Designing a nanobody against Nitrobacteraceae endoribonuclease L-PSP

The surface this nanobody covers on endoribonuclease L-PSP from Nitrobacteraceae consists of a loop and an adjoining helical face, where hydrophobic side chains lie among acidic and basic ones. The structures here are models, so every effect on binding is a prediction rather than a measurement.

Target: MSSQSAAAAGFSNAVEVRGPQRTLYIAGQVASFDDGRIPGNIEAQCHLIWDKIEKLLQDATMTLSDVVKTTVFLTSADDVDAFRRVRAQRLGDVKPASTLVVVSALVRPEFRVEIEAIASKAE

Starting nanobody: QVQLQESGGGLVQPGGSLRLSCAASGSLSRFIEMGWYRQAPGKQRELVAAIFRLGVTDYADSVKGRFTISRDNAKNTVYLQMNSLKPEDTAVYYCTAVRRSDFEEYWGQGTQVTVSS

Predicted structure:
Amino acid sequence: MSSQSAAAAGFSNAVEVRGPQRTLYIAGQVASFDDGRIPGNIEAQCHLIWDKIEKLLQDATMTLSDVVKTTVFLTSADDVDAFRRVRAQRLGDVKPASTLVVVSALVRPEFRVEIEAIASKAE
Amino acid sequence: QVQLQESGGGLVQPGGSLRLSCAASGSLSRFIEMGWYRQAPGKQRELVAAIFRLGVTDYADSVKGRFTISRDNAKNTVYLQMNSLKPEDTAVYYCTAVRRSDFEEYWGQGTQVTVSS
């Protein structure tokens, strides 16, 4: 996929980071609330995960613009378009390097998406 | 700091309709999600409907097609339109919200809905 095609799809083929950095490794986030409830709708799950990632970034004095890499696990290819719509809404012009795969299962069958991320911010 | 006030409950015949309202103390943009839970006597609380900050909705299977959640951001209010009501919809209905900043849950005091002939 060309760099122009990747950018249109909402990610970058590569992201280079230079110089001294603070790096935040964000564990895979899943769509559960603290009480264990999991939204049934795939777009609701995606939005919840992005809200969790944003909170983790905020706690580290970072924003979504600092995200350089994501890895996305879906349990169905039918959910790819929904994931991409929500990502476009949440990331706007931010285009991390990204891996998207469809897997046979996540740790709970109700989870339809999991996203891990790496953020980096110049010192 | 977050206060949620339900209204609109009452007694209705099977097949009837009610509209519940939940007024929040301040902007709805503070919340990841607002919604409605219900609890019938002797039963556990169950989610009825939820609306997320950017408009996505989620419904329990038992109410799909009959209930609609919506909101009015200018009035800081979330609504539950309940149509084609059944006796099994009888419960106390609670408005809920999850705050964006810390994921804390907030609950209203509840409003009774009774569906009986």
């Amino acid at each position: 996929m060309s760099s122009q095609s990747a950018a249109a799809a909402g990610f970058s083929n590569a992201v280079e980071v230079r110089g001294p950095q603070r790096t935040l490794y964000i564990a895979g986030q899943v769509a559960s609330f603290d009480d264990g409830r999991i939204p049934g709708n795939i777009e609701a799950q995606c939005h919840l995960i992005w809200d969790k990632i944003e909170k983790l970034l905020q706690d580290a004095t970072m924003t979504l613009s600092d995200v350089v890499k994501t890895t996305v696990f879906l349990t169905s290819a039918d959910d790819v378009d929904a994931f991409r719509r929500v990502r476009a809404q949440r990331l706007g012009d931010v285009k991390p390097a990204s891996t998207l795969v469809v897997v046979s299962a996540l740790v709970r069958p109700e989870f339809r998406v999991e996203i891990e991320a790496i953020a980096s911010k110049a010192e | 700091q977050v206060q949620l006030q339900e209204s609109g409950g009452g007694l209705v015949q099977p097949g009837g309709s009610l509209r519940l309202s939940c007024a929040a103390s301040g902007s709805l943009s503070r919340f990841i999600e607002m919604g409605w839970y219900r609890q019938a006597p002797g039963k556990q609380r169950e989610l009825v409907a939820a609306i997320f900050r950017l408009g996505v909705t989620d419904y329990a299977d038992s109410v799909k097609g009959r209930f609609t959640i919506s909101r009015d951001n200018a009035k800081n209010t979330v609504y539950l339109q309940m149509n084609s009501l059944k006796p099994e919809d009888t419960a106390v209905y609670y408005c809920t919200a999850v705050r964006r900043s810390d994921f804390e849950e907030y609950w209203g005091q509840g409003t009774q809905v009774t569906v009986s002939s």

Numbering runs sequentially along each chain, without an antibody scheme. All mutations are in the nanobody, and each design is built on and compared with the current lead, initially the starting sequence.

1. Phe52Gly removes a CDR2 ring that rests against target Phe33, Pro39 and Ala44. As a result, predicted affinity is lost. The model cannot place the variant reliably, probably because glycine leaves a hydrophobic gap between the target's loop and helix.

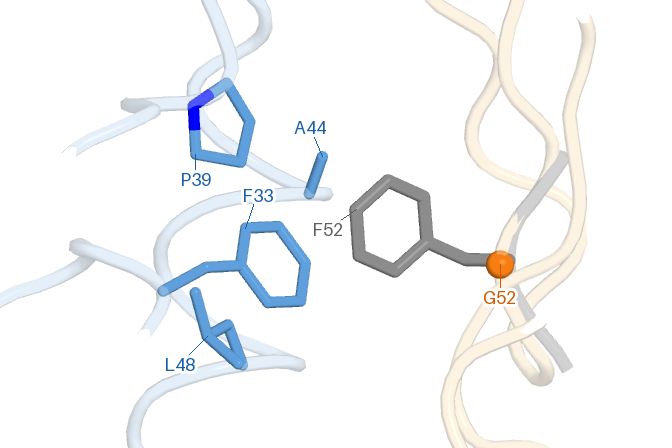
Phe52Gly overlaid on the earlier pose near target Phe33, Pro39, Ala44 and Leu48, with the old side chain gray, the new residue orange and the target blue. The close-ups each come from a single predicted structure, whose polar contacts are dashed; the text counts only contacts that most of the models share.

2. Val56Ser changes a CDR2 residue lying against target Glu43, Ala44 and His47. The variant's modelled grip loosens. No dependable pose emerges, suggesting that small, unbranched serine covers this part of the helix poorly.

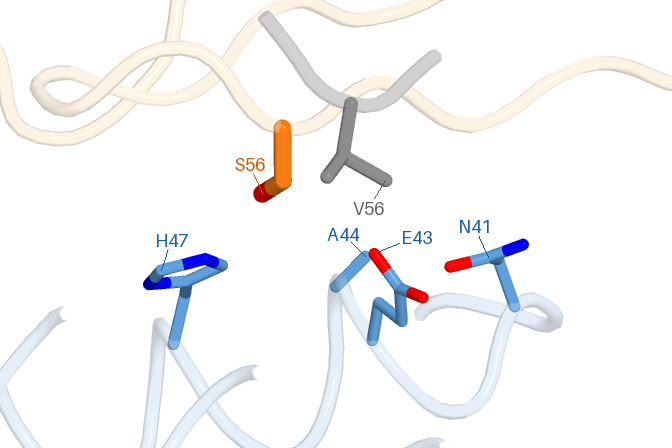
Val56Ser beside target Glu43, Ala44 and His47.

3. Arg100Tyr replaces the CDR3 arginine that forms a salt bridge with target Glu54. With it applied, binding is presumably reduced. The binding mode becomes uncertain, plausibly because neutral tyrosine cannot supply the countercharge.

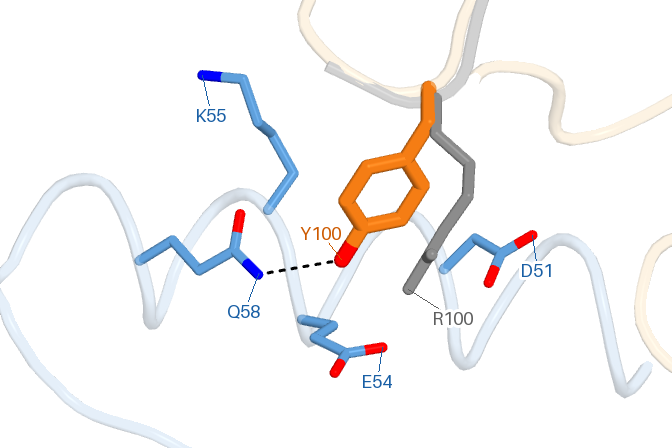
Arg100Tyr near target Asp51, Glu54 and Lys55.

4. Arg53Val and Ser101Pro come together. In CDR2, Arg53 pairs with target Asp51 while sitting near the like-charged target Arg90; in CDR3, Ser101 only grazes target Lys55. Computed affinity falls, and no pose is well supported. Either the missing salt bridge or a loop stiffened by proline could be responsible.

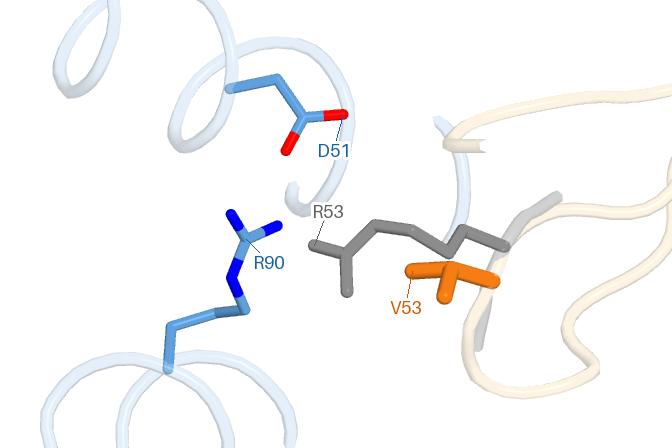
Arg53Val with target Asp51 and Arg90.

5. Asp58Gln alters a CDR2 residue that touches target Pro39 and hydrogen-bonds to the backbone of target Gly40. The predicted grip slackens. The complex is poorly defined, perhaps because a longer, neutral side chain cannot reproduce aspartate's fit against the loop.

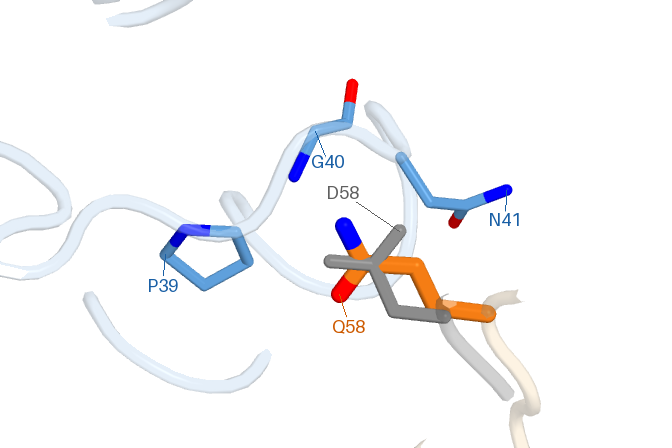
Asp58Gln beside target Pro39, Gly40 and Asn41.

6. Phe103Ile exchanges the CDR3 ring lying across target Asp51, Lys52 and Lys55. With this mutation, binding is expected to weaken. The model finds no convincing placement; a broad, flat ring probably covers the lysines' aliphatic stems better than isoleucine does.

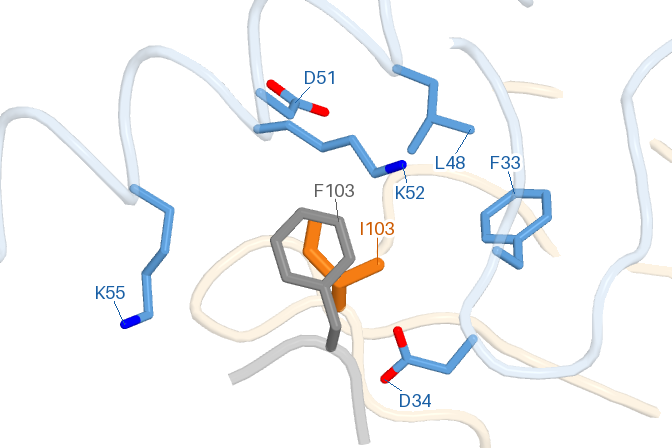
Phe103Ile near target Asp51, Lys52 and Lys55.

7. Asp58Asn puts an amide in place of the carboxylate beside target Pro39 and Gly40. Predicted affinity drops as a result, and the pose is unreliable. Asparagine is nearly the same size as aspartate, so charge or hydrogen-bond acceptance seems to matter here.

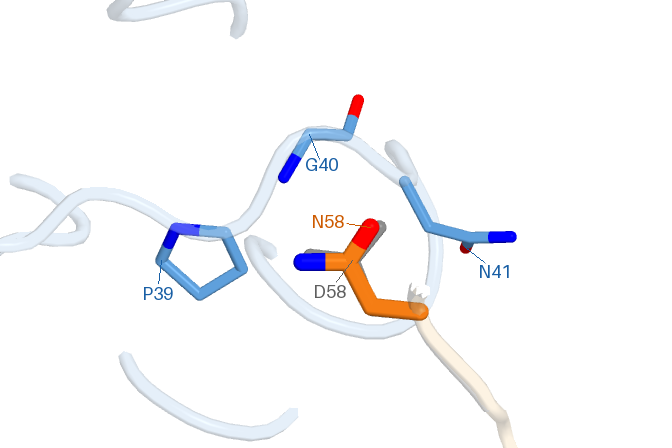
Asp58Asn overlaid on the earlier pose, beside target Pro39, Gly40 and Asn41.

8. Asp102Glu lengthens a CDR3 side chain that only brushes target Lys55. The modelled hold loosens, leaving no trustworthy pose. The charge is unchanged, and so marginal a contact does not explain the result.

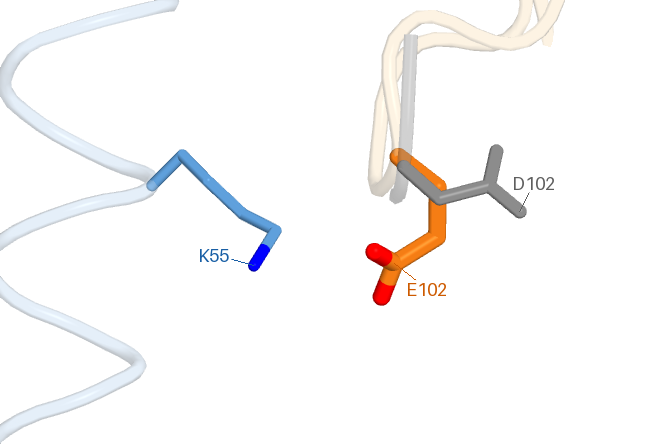
Asp102Glu near target Lys55.

9. Glu105Thr removes a CDR3 negative charge close to target Asp35. With it applied, predicted binding is greatly enhanced, and this design becomes the current lead. Thr105 makes no persistent contact, so relief of repulsion is the likely reason. Elsewhere, binder Ile32 gains target Phe33, binder Leu54 reaches target Arg90, and binder Phe52 trades target Pro39 for Leu48.

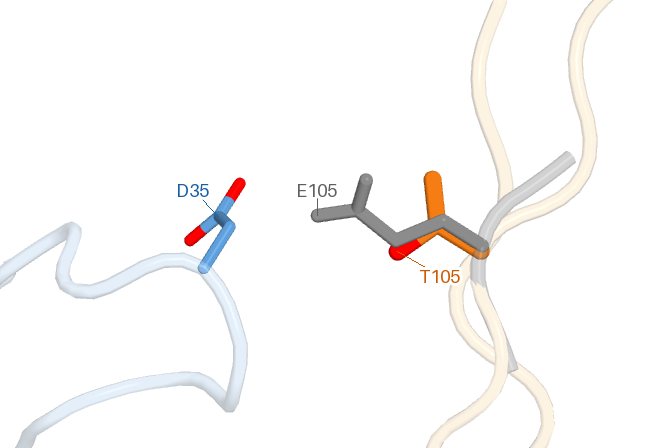
Glu105Thr near target Asp35.

10. Asp102Gln neutralizes and extends the residue at the fringe of target Lys55. Computed affinity falls sharply. Gln102 only skims target Asp34 and Lys55, while binder Leu54 loses target Gln89 and Arg90. Since glutamate also fares poorly, the shorter aspartate may help shape CDR3, though the contacts do not establish this.

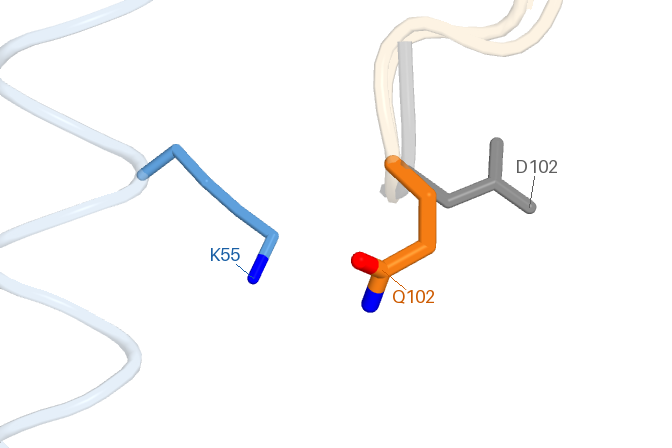
Asp102Gln near target Lys55.

11. Asp58Ser shortens the residue that meets target Pro39 and the Gly40 backbone. The predicted grip loosens considerably, and the model no longer settles on a pose. As with the amides, loss of the carboxylate is the probable cause.

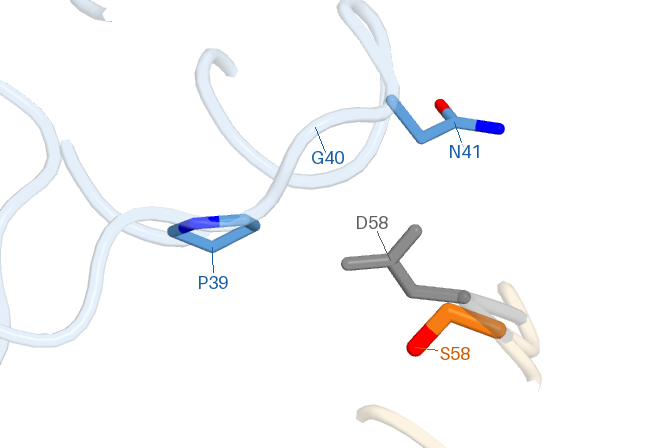
Asp58Ser beside target Pro39, Gly40 and Asn41.

12. Val56Thr is combined with Arg99Gly. Val56 contacts target Glu43, Ala44 and His47, whereas Arg99 in CDR3 has no lasting partner. With both applied, binding is presumably enhanced, and both pass into the current lead. Thr56 keeps target Glu43 and Ala44 but not His47, Gly99 has no steady contact, and binder Ile32 loses target Phe33. Threonine retains the branching that serine lacks, which may make it acceptable, but the contacts do not explain the gain and neither mutation can be credited alone.

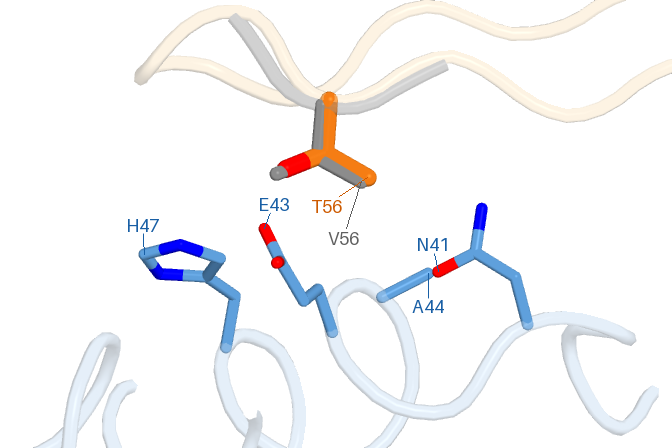
Val56Thr beside target Glu43, Ala44 and His47.

13. Leu54Thr changes the CDR2 residue nestled against target His47, Gln89 and Arg90. As a result, much predicted affinity is lost. Thr54 touches and hydrogen-bonds to target His47 but falls short of Gln89 and Arg90, and binder Phe52 shifts from target Phe33 to His47. The new hydrogen bond apparently cannot replace leucine's reach and nonpolar bulk.

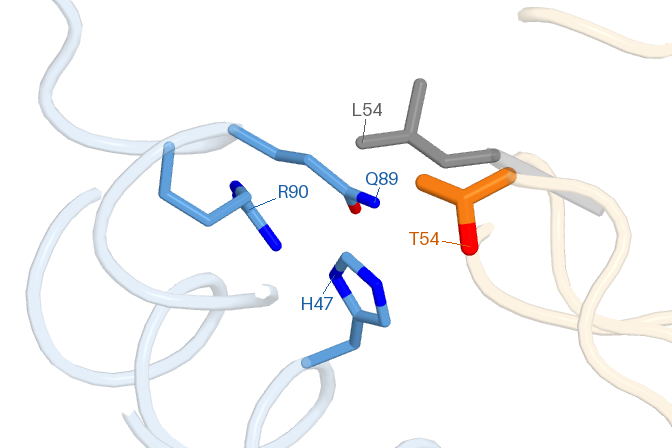
Leu54Thr with target His47, Gln89 and Arg90.

14. Thr105Arg introduces a positive charge where threonine makes no stable target contact. The modelled grip tightens markedly, making this the current lead. Arg105 lies against target Asp35 and forms a salt bridge with it, which probably outweighs the nearby like charge of target Arg37. Binder Asp58 gains a salt bridge to that arginine and contact with target Pro39, while binder framework residue Tyr37 loses its hydrogen bond to the same arginine. Binder Ile32 regains target Phe33.

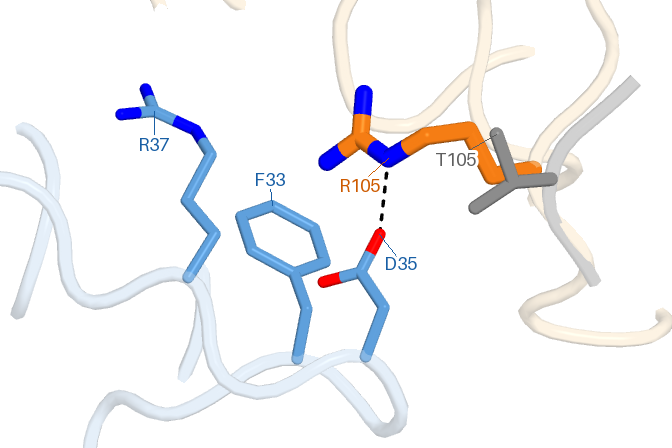
Thr105Arg with target Phe33, Asp35 and Arg37.

15. Val98Asp replaces a CDR3 side chain resting on target Phe33. With it applied, binding is expected to be far weaker. Asp98 still touches the ring, but burying a carboxylate there is probably costly. Binder Arg105 stops packing against target Asp35, and binder Arg100 approaches the like-charged target Arg90. Gains between binder Ile32 and target Leu48, and binder Tyr37 and target Arg37, apparently do not compensate.

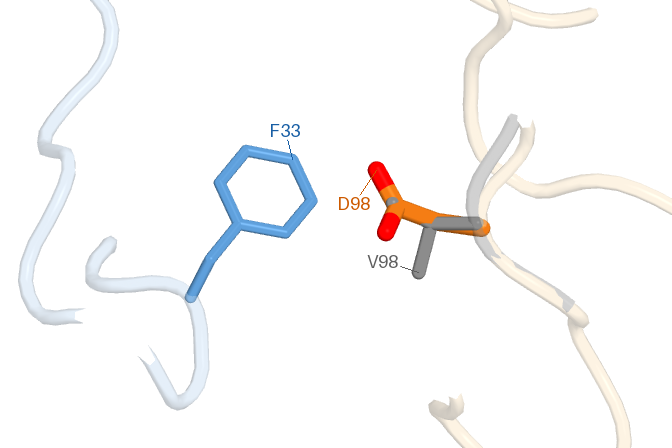
Val98Asp against target Phe33.

16. Asp58Ser returns in a new setting: Asp58 now pairs with target Arg37, touches Pro39 and Asn41, and hydrogen-bonds to the backbone of Gly40 and Asn41. Predicted affinity drops steeply, with no credible pose. Serine is presumably too short for this network, and it has no charge for the salt bridge.

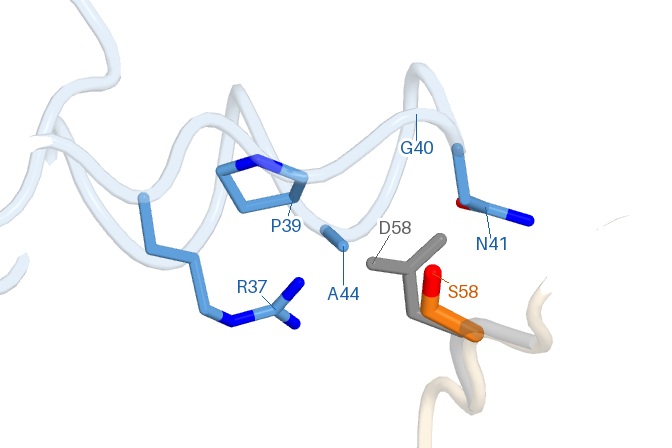
Asp58Ser overlaid on the earlier pose, near target Arg37, Pro39, Gly40 and Asn41.

17. Ile32Leu accompanies Asp58Trp. Ile32 in CDR1 contacts target Phe33 and Asp51, while Asp58 engages target Arg37 and Pro39 through Asn41. The computed grip loosens greatly, and the placement is uncertain. Bulky, neutral tryptophan is the likelier cause given the other results at position 58, but leucine's effect is not isolated.

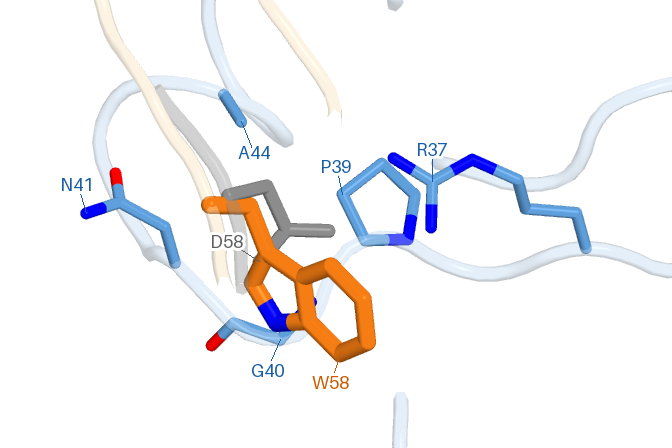
Asp58Trp overlaid on the earlier pose, near target Arg37, Pro39, Gly40 and Asn41.

Design 14 is the best overall, carrying Val56Thr, Arg99Gly and Glu105Arg relative to the start. Its interface is modelled with confidence, and it is predicted to bind far better than the starting nanobody.

Final nanobody: QVQLQESGGGLVQPGGSLRLSCAASGSLSRFIEMGWYRQAPGKQRELVAAIFRLGTTDYADSVKGRFTISRDNAKNTVYLQMNSLKPEDTAVYYCTAVGRSDFERYWGQGTQVTVSS

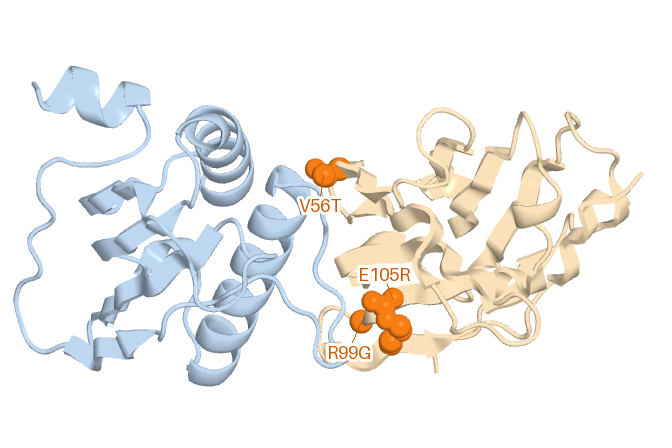
The final complex, with the target pale blue, the binder pale orange and the side chains that differ from the start shown as orange spheres.

The predictions favor a binder that matches this target's charges closely. Opposite target Asp35, binder position 105 does best with arginine, less well with neutral threonine and worst with glutamate. Binder position 58 needs aspartate, whose short carboxylate side chain suits target Arg37 and the Gly40–Asn41 backbone. Binder Arg100 is worth keeping opposite target Glu54, as is Arg53 opposite Asp51, although Arg53 is only tested in a double mutant.

The models also favor well-fitted hydrophobic cover: binder Phe52 and Val98 on target Phe33, binder Leu54 against target His47 and Gln89, and binder Phe103 across target Lys52 and Lys55. Position 56 appears to suit a small branched residue, with threonine supported only alongside Gly99. The changes to avoid are shrinking these packing residues, placing an acid against target Phe33 or Asp35, and replacing binder Asp58. Binder Asp102 is also best left alone, even though it makes little contact with the target.